Designing a minibinder for an ArsR-type helix-turn-helix protein

The target is an HTH ArsR-type domain-containing protein from Bacteriovoracales, and the sequence used may cover just one domain. Its site is mostly helical, with hydrophobic side chains bordered by charged ones.

Target sequence: MKKNEKEELALIFKTLSNPIRLTMLEHIATCENSCHKHNISELAKLCEVDFSVVSRHLKALKDANILSSTKHKNDVLYTVSSTILKRRLESFLKLF

Starting binder, 85 residues: GSSSSEDEEFDFFLKFAKEAFREAKKRVEKYSSNKEILKVAREAAEEVGKKYRKEFSENFPGFKKLFEYAVEGYPGVVLILLRKS

Modelled complex:
Amino acid sequence: MKKNEKEELALIFKTLSNPIRLTMLEHIATCENSCHKHNISELAKLCEVDFSVVSRHLKALKDANILSSTKHKNDVLYTVSSTILKRRLESFLKLF
Amino acid sequence: GSSSSEDEEFDFFLKFAKEAFREAKKRVEKYSSNKEILKVAREAAEEVGKKYRKEFSENFPGFKKLFEYAVEGYPGVVLILLRKS
């Protein structure tokens, strides 16, 4: 396995080792089509932290390619990066 | 390139990850919620992690942190792989 692939995989696991980030990930994954446009305020309430803490965790999840974001009017919507991330994890872990 | 000891450490990490995934997949039902998937995955990672923790500590004493990242981050990896959309 190449060095950059090892680093990518290690970053994913390190990023997911935070319980607040796991709570955010579960919420985003569950609410994809039923959640409101303002995920930050819902996440802040859910995790009992302020908006700046949520913003830092969302950035970390995005930088690890676990979440994707899109602009929708004045808001940023976060979604779980799906097919590409799933295939990369399956390949890294040799699950096939 | 990387040294053979780095490759051995990462292969050991992969061995843990593959076994923990197989265990989590056995426990996850077709209609499990994402919250239940995280719970089952955490339980599987902790159980399989107990099996490997002594071996990691003895063979890779400087890499205890990487192993704990693997155990703690694994429920999120399982969620990504098995989540219901």
């Amino acid at each position: 396995m190449k060095k950059n692939e090892k680093e990518e995989l290690a970053l994913i696991f390190k990023t997911l080792s935070n319980p607040i980030r796991l709570t955010m990930l579960e919420h985003i994954a569950t609410c994809e089509n039923s959640c409101h446009k303002h995920n930050i305020s819902e996440l802040a309430k859910l995790c009992e932290v302020d908006f700046s803490v949520v913003s830092r965790h969302l950035k970390a999840l995005k930088d690890a390619n676990i979440l994707s974001s899109t602009k929708h009017k004045n808001d940023v919507l976060y979604t779980v990066s799906s097919t590409i991330l799933k295939r990369r994890l399956e390949s890294f872990l040799k699950l096939f | 390139g990387s040294s053979s000891s780095e490759d051995e450490e990462f292969d050991f990490f992969l061995k843990f990850a593959k076994e923990a995934f197989r265990e989590a997949k056995k426990r996850v039902e077709k209609y499990s919620s994402n919250k239940e998937i995280l719970k089952v995955a955490r339980e599987a990672a902790e159980e399989v992690g107990k099996k490997y923790r002594k071996e990691f500590s003895e063979n890779f004493p400087g890499f205890k942190k990487l192993f704990e990242y693997a155990v703690e981050g694994y429920p999120g990896v399982v969620l990504i792989l098995l989540r219901k959309s």

The starting binder's first and third helices meet target Phe13, Leu25, Leu85, Leu89 and Leu93, while its second reaches target Glu26 and Thr30. Nothing here is measured in a lab: every structure and outcome is a computer prediction. Each mutant carries substitutions in the binder and is compared with the template, the best design so far.

Q: Binder Ser2, in the opening loop, and Phe63, in helix 3, make no lasting target contact, while Glu72 rests against target Ser17. Which way does predicted binding move with p.Ser2Leu/p.Phe63Ala/p.Glu72Lys?

A: Upward, and this mutant becomes the template. Lys72 still meets target Ser17, and Leu2 and Ala63 stay off the target. The charge reversal may suit a surface that includes target Lys14, but the contacts do not explain the gain.

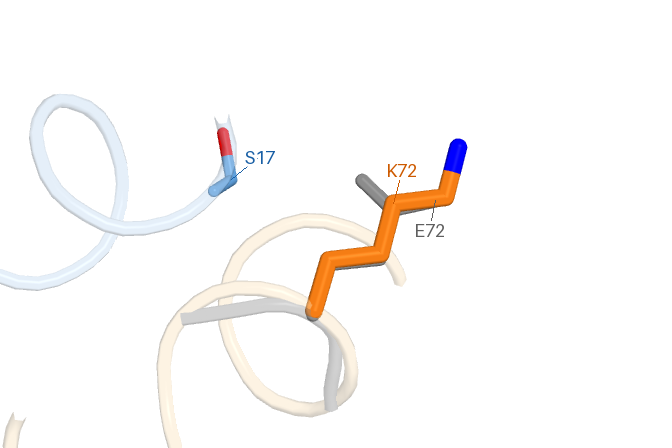
Binder p.Glu72Lys beside target Ser17, with the old side chain gray, the new one orange and target residues blue. The close-ups each come from a single predicted structure, whose polar contacts are dashed; only those that persist from model to model count as bonds in the text.

Q: Binder Lys35, in helix 2, touches target Glu26, and Ile80, in helix 3, nestles among target Leu25, Leu85 and Leu89. Is p.Lys35Ala/p.Ile80Asn bad news for predicted binding?

A: Yes, it suffers badly, and the template stays. The binder adopts another pose, with Ala35 out of contact and Asn80 against target Val80. A polar amide probably fits poorly among leucines, though the two substitutions are not separated.

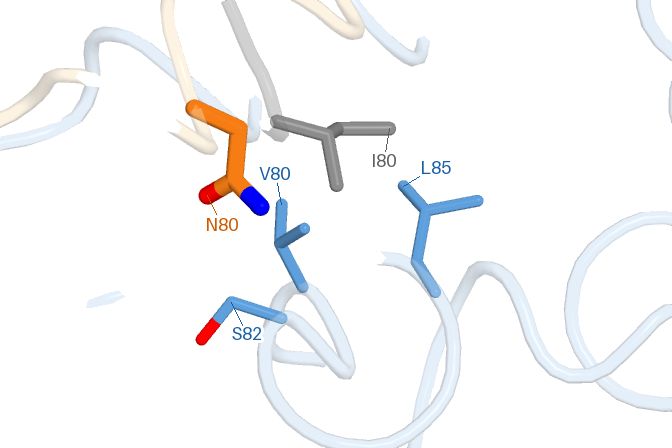
Binder p.Ile80Asn with target Val80, Ser82 and Leu85.

Q: Binder Ala17, in helix 1, grazes target Leu93, and Ser85, at the chain's end, has no regular partner. Is p.Ala17Val/p.Ser85Asn predicted to bind better, worse or the same?

A: Better, so both substitutions carry forward. Val17 reaches target Phe13 and Leu93, while Asn85 remains free. Valine's extra methyl groups plausibly fill a hydrophobic gap, although they are not tested alone.

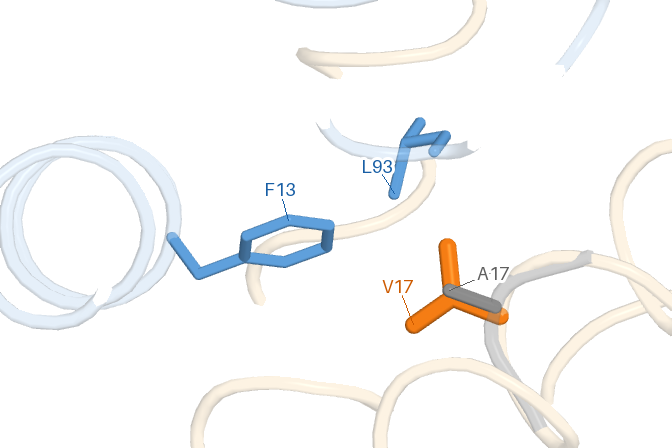
Binder p.Ala17Val with target Phe13 and Leu93.

Q: Binder Ser5, in the opening loop, is clear of the target, Lys35 touches target Glu26, and Tyr74, in helix 3, lies against target Phe13. Does p.Ser5Ile/p.Lys35Ser/p.Tyr74Met lose predicted affinity?

A: No, it gains, and becomes the template. Met74 keeps the contact with target Phe13, Ser35 only brushes target Glu26, and Ile5 finds no partner. Binder Leu2 and Leu14 now reach target Glu7 and Met1, respectively. Flexible methionine may fit the aromatic ring more easily than tyrosine does, but the credit is shared.

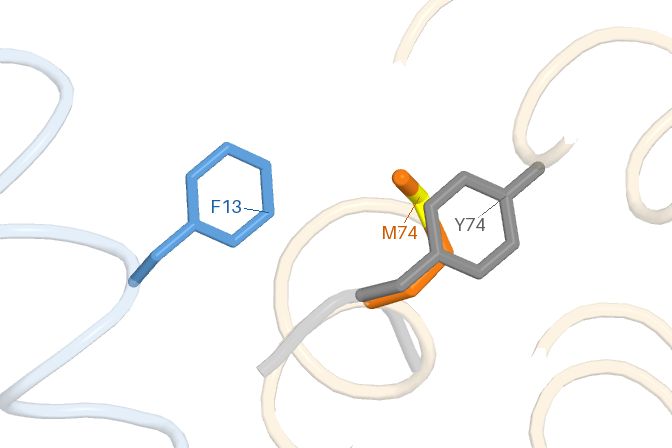
Binder p.Tyr74Met with target Phe13.

Q: Binder Leu14 touches target Met1, and Lys18 meets target Leu93 near the like-charged target Lys94. In helix 3, binder Leu81 lies against target Lys86 and Leu89. Is p.Leu14Met/p.Lys18Phe/p.Leu81Met predicted to be affinity-enhancing, affinity-reducing or neutral?

A: Neutral, and the template stays. Met14 moves to target Leu9 and Phe92, Phe18 meets target Phe92, Leu93 and Phe96, and Met81 adds target Leu85. The contacts do not show why this added hydrophobic packing brings no gain.

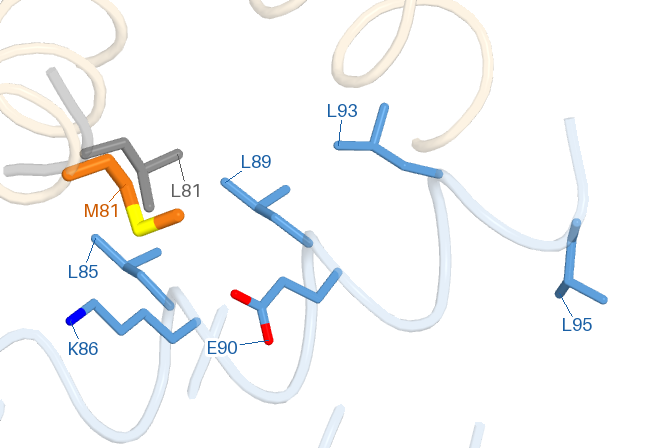
Binder p.Leu81Met with target Leu85, Lys86 and Leu89.

Q: Binder Val17 touches target Phe13, Leu66 in helix 3 touches target Ala10, and Ile80 sits in the target's leucine cluster. In which direction does p.Val17Phe/p.Leu66Tyr/p.Ile80Gly shift modelled binding?

A: Downward, so it is set aside. Phe17 adds target Phe92 and Phe96, and Tyr66 keeps target Ala10. Gly80 makes only a backbone hydrogen bond to target Ser82, and binder Asp7 loses its salt bridge to target Lys6. Emptying the leucine cluster is a likely cost, and glycine also tends to loosen helices.

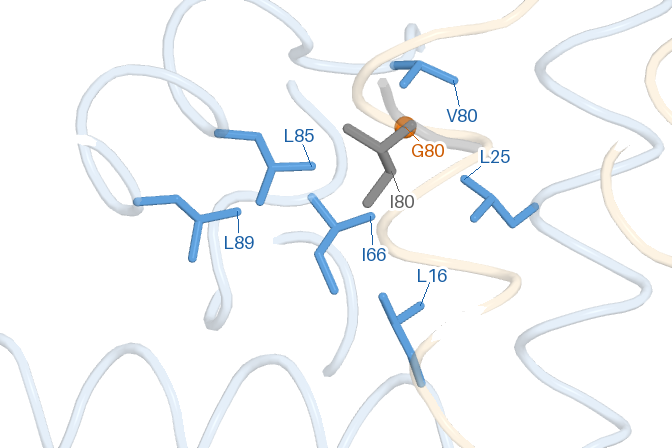
Binder p.Ile80Gly with target Leu25, Leu85 and Leu89.

Q: Binder Leu2 rests on target Lys6 and Glu7, while Val17 and Met74 both touch target Phe13. Does p.Leu2Ser/p.Val17Ala/p.Met74Tyr spell trouble for predicted binding?

A: Yes, it falls sharply, and the template stands. In a different pose, Ser2 is unengaged, Ala17 meets target Phe92, and Tyr74 meets target Phe13 and Leu16. All three restore starting residues, suggesting that at least one of the earlier replacements helps seat the binder.

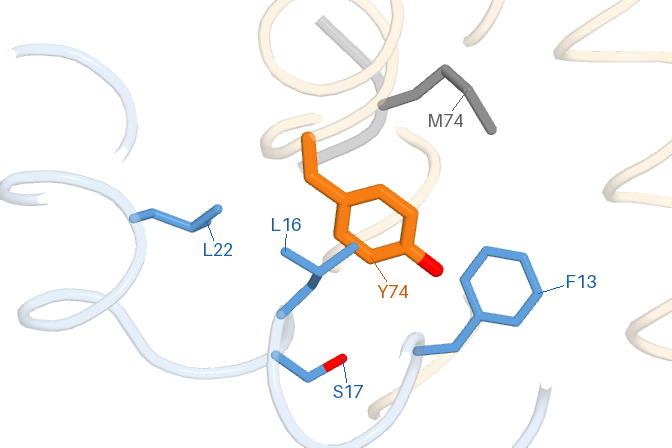
Binder p.Met74Tyr with target Phe13, Leu16, Ser17 and Leu22.

Q: Binder Val17 touches target Phe13, and Tyr69 in helix 3 spans target Phe13, Lys14 and Ser17. Binder Arg83, in the closing loop, touches target Val80 and forms a salt bridge with target Glu32. How does p.Val17Ile/p.Tyr69His/p.Arg83Lys compare with the template in predicted binding?

A: About the same, and it is not kept. Ile17 adds target Leu93, His69 retains tyrosine's partners, and Lys83 preserves the salt bridge while also reaching target Ala29. Each substitution conserves a feature that probably matters: a branched side chain, a ring or a positive charge.

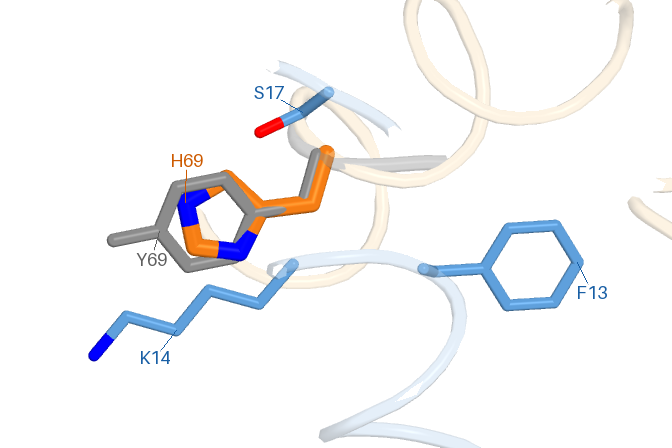
Binder p.Tyr69His with target Phe13, Lys14 and Ser17.

Q: In helix 1, binder Lys18 touches target Leu93 near target Lys94, and Phe21 covers target Leu93 and Leu95. Is p.Lys18Gln/p.Phe21Leu expected to lose affinity?

A: No, predicted affinity is roughly preserved, and the template stays. Gln18 hydrogen-bonds to the backbone of target Leu93, which Leu21 only skims. The new bond and the removal of a like charge may offset lost packing, or neither position may matter much.

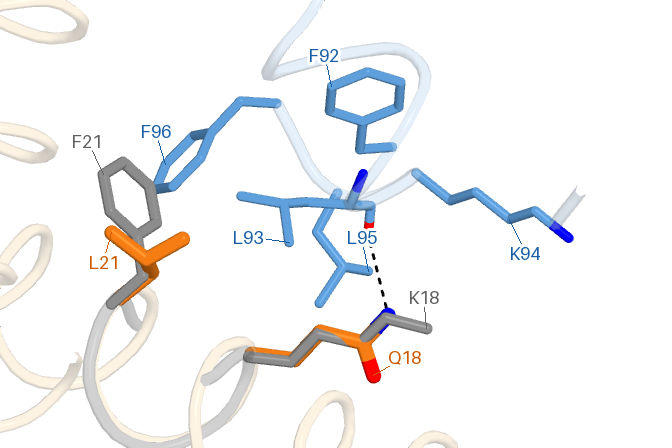
Binder p.Lys18Gln/p.Phe21Leu with target Leu93, Lys94 and Leu95.

Q: Binder Val17 and Met74 contact target Phe13, and Ser35 brushes target Glu26. Do the predictions class p.Val17Ala/p.Ser35Lys/p.Met74Tyr as affinity-enhancing, affinity-reducing or neutral?

A: Strongly affinity-reducing, so it is dropped. The pose changes: Ala17 meets target Phe92, Lys35 has no partner, and Tyr74 spreads over target Phe13, Leu16 and Leu22. Both mutants that restore Ala17 and Tyr74 together fare poorly, which points to that pair without telling them apart.

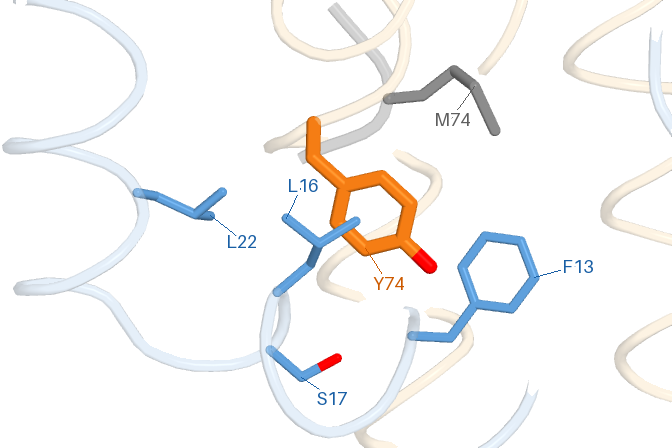
Binder p.Met74Tyr with target Phe13, Leu16 and Leu22.

Q: Binder Asp7, in helix 1, forms a salt bridge with target Lys6. In helix 3, binder Gly73 skims target Phe13, Leu16 and Ser17, and Leu81 touches target Lys86 and Leu89. Which way does computed binding go with p.Asp7Lys/p.Gly73Lys/p.Leu81Arg?

A: Steeply downward, and the template remains. The mutant cannot be placed reliably, so its contacts are unknown. Positive charges near target Lys6 and Lys86 could repel, and lysine may not fit where glycine was.

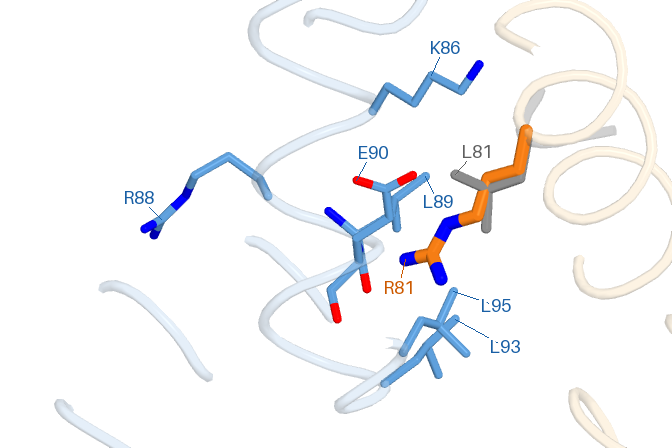
Binder p.Leu81Arg with target Lys86, Arg88 and Leu89.

Q: Binder Asn34, in helix 2, hydrogen-bonds to target Thr30, and Gly73 lies close to target Phe13, Leu16 and Ser17. Is p.Asn34His/p.Gly73Trp bad news for modelled binding?

A: Yes, it suffers, and the mutant is discarded. His34 bonds to the backbone of target Thr30, and Trp73 meets target Phe13, Leu16 and Leu22. The pose shifts, parting binder Val17 from target Phe13 and binder Asp7 from target Lys6. The bulky ring probably makes its contacts by displacing the binder.

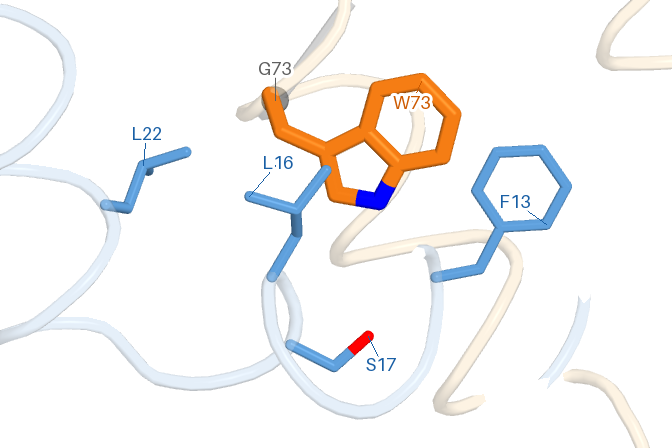
Binder p.Gly73Trp with target Phe13, Leu16, Ser17 and Leu22.

Q: Binder Glu8, in helix 1, has no lasting target contact, and Leu38, in helix 2, leans on target Glu26. Is predicted binding better, worse or the same for p.Glu8Lys/p.Leu38Met?

A: Much the same, so the template holds. Lys8 stays free, and Met38 adds target Leu22, while binder Val77 loses target Leu89. A charge reversal outside the interface and a swap between similar hydrophobic residues seem easy to absorb.

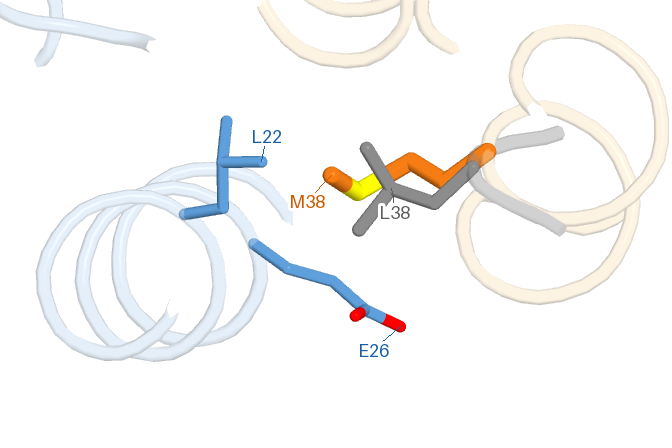
Binder p.Leu38Met with target Leu22 and Glu26.

Q: Binder Leu66 touches target Ala10, Lys72 touches target Ser17, and Leu81 meets target Lys86 and Leu89. Does p.Leu66Arg/p.Lys72Arg/p.Leu81Ala cost predicted affinity?

A: No, it is about preserved, and the template is unchanged. Arg66 leaves the target, Arg72 keeps target Ser17, and Ala81 only grazes leucine's former partners. Binder Phe10 and Leu14 pick up target Phe92, which may compensate, or the two leucines may contribute little.

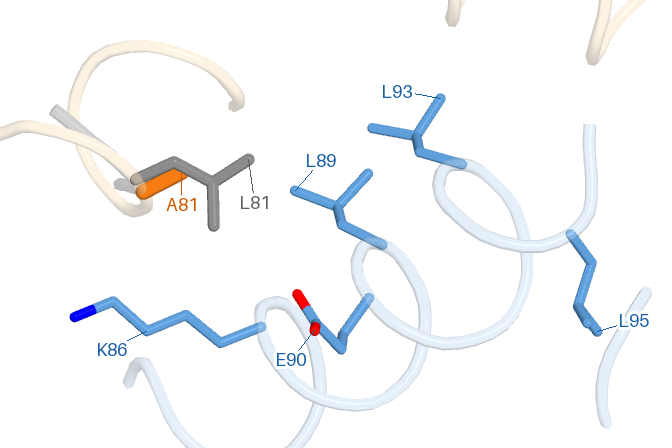
Binder p.Leu81Ala with target Lys86 and Leu89.

Q: Binder Asn34 bonds to target Thr30, Gly73 skims target Phe13, Leu16 and Ser17, and Ile80 fills the target's leucine cluster. Should p.Asn34Tyr/p.Gly73Met/p.Ile80His be expected to enhance affinity, reduce it or be neutral?

A: It greatly reduces predicted affinity and is not kept. No trustworthy arrangement of the complex emerges. Crowding at binder position 73 and a polar ring among the leucines are both plausible causes, and Tyr34 cannot be excluded.

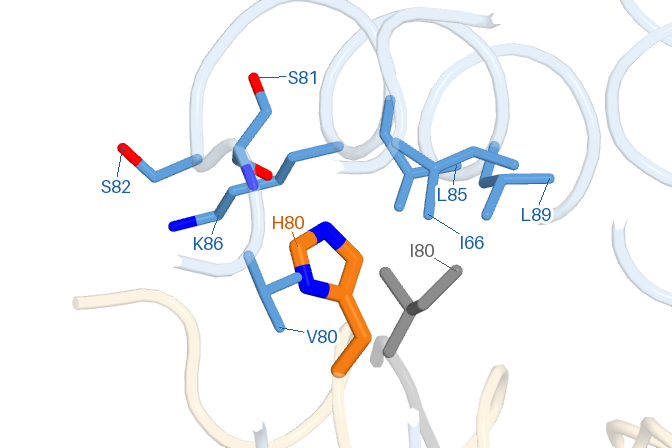
Binder p.Ile80His with target Val80, Leu85 and Leu89.

Q: Binder Leu2 touches target Lys6 and Glu7. In helix 3, binder Ala70 touches target Phe13, and Leu82 is clear of the target. In which direction does p.Leu2Phe/p.Ala70Gly/p.Leu82Phe move predicted binding?

A: Neither, to any real degree, and the template stays. Phe2 relocates to target Ala10 and Lys14, Gly70 has only faint contact with target Phe13, and Phe82 remains unengaged. The opening loop seems flexible enough to find another resting place.

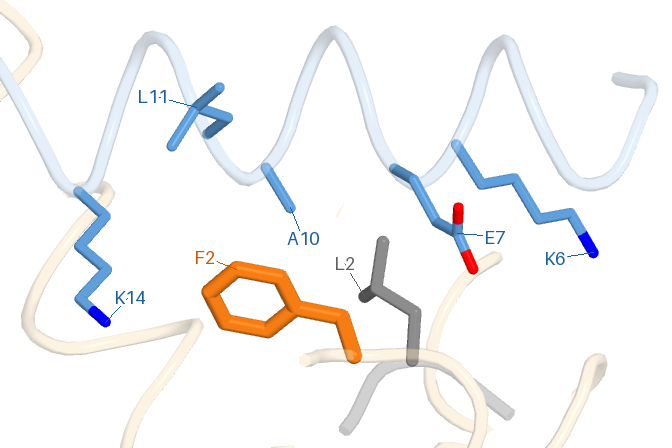
Binder p.Leu2Phe with target Lys6, Glu7, Ala10 and Lys14.

Q: Binder Leu38 leans on target Glu26, and Gly73 lies near target Phe13, Leu16 and Ser17. Is p.Leu38Lys/p.Gly73Lys a setback for computed binding?

A: Yes, a large one, and the template stands. The predicted placement is too uncertain to read contacts from. Lys38 might be expected to suit target Glu26, so suspicion falls on Lys73: every mutant that enlarges binder Gly73 does worse, though always with other substitutions.

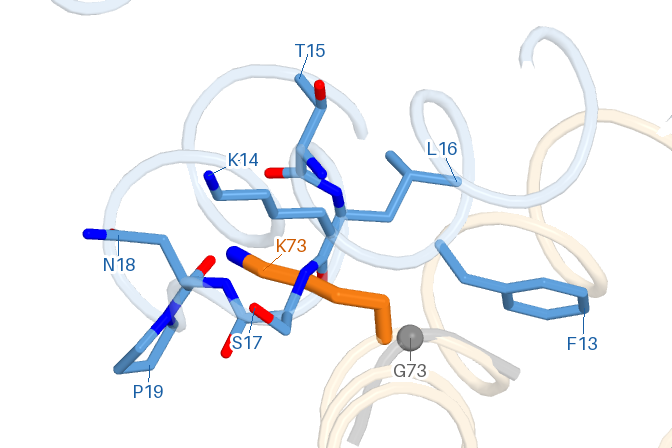
Binder p.Gly73Lys with target Phe13, Leu16 and Ser17.

The best design overall is the template from the fourth mutant, carrying p.Ser2Leu/p.Ser5Ile/p.Ala17Val/p.Lys35Ser/p.Phe63Ala/p.Glu72Lys/p.Tyr74Met/p.Ser85Asn. It is predicted to bind far better than the start, with a confidently modelled interface.

Final binder: GLSSIEDEEFDFFLKFVKEAFREAKKRVEKYSSNSEILKVAREAAEEVGKKYRKEFSENFPGAKKLFEYAVKGMPGVVLILLRKN

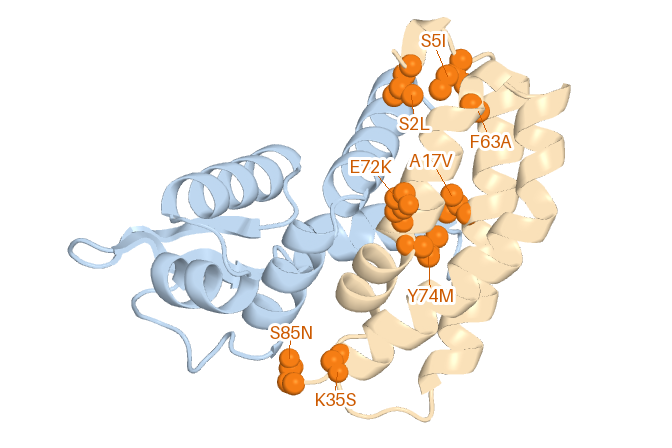
The final complex, with the target pale blue, the binder pale orange and side chains that differ from the start as orange spheres.

The predictions favor a close hydrophobic fit in two places, although no substitution is tested alone. Around target Phe13, they favor valine or isoleucine at binder position 17, methionine at 74 and glycine at 73, with a ring retained at 69. Among target Leu25, Leu85 and Leu89, they favor binder Ile80. At the edges, the best design keeps an acid at binder position 7 for target Lys6, a hydrogen-bonding residue at 34 for target Thr30, and a positive charge at 83 for target Glu32.

Binder positions 18, 21, 66 and 81 appear more forgiving, and extra contacts alone do not promise better predicted binding. The changes to avoid are a large side chain at binder position 73, a polar residue or glycine at 80, and the return of Ala17 together with Tyr74.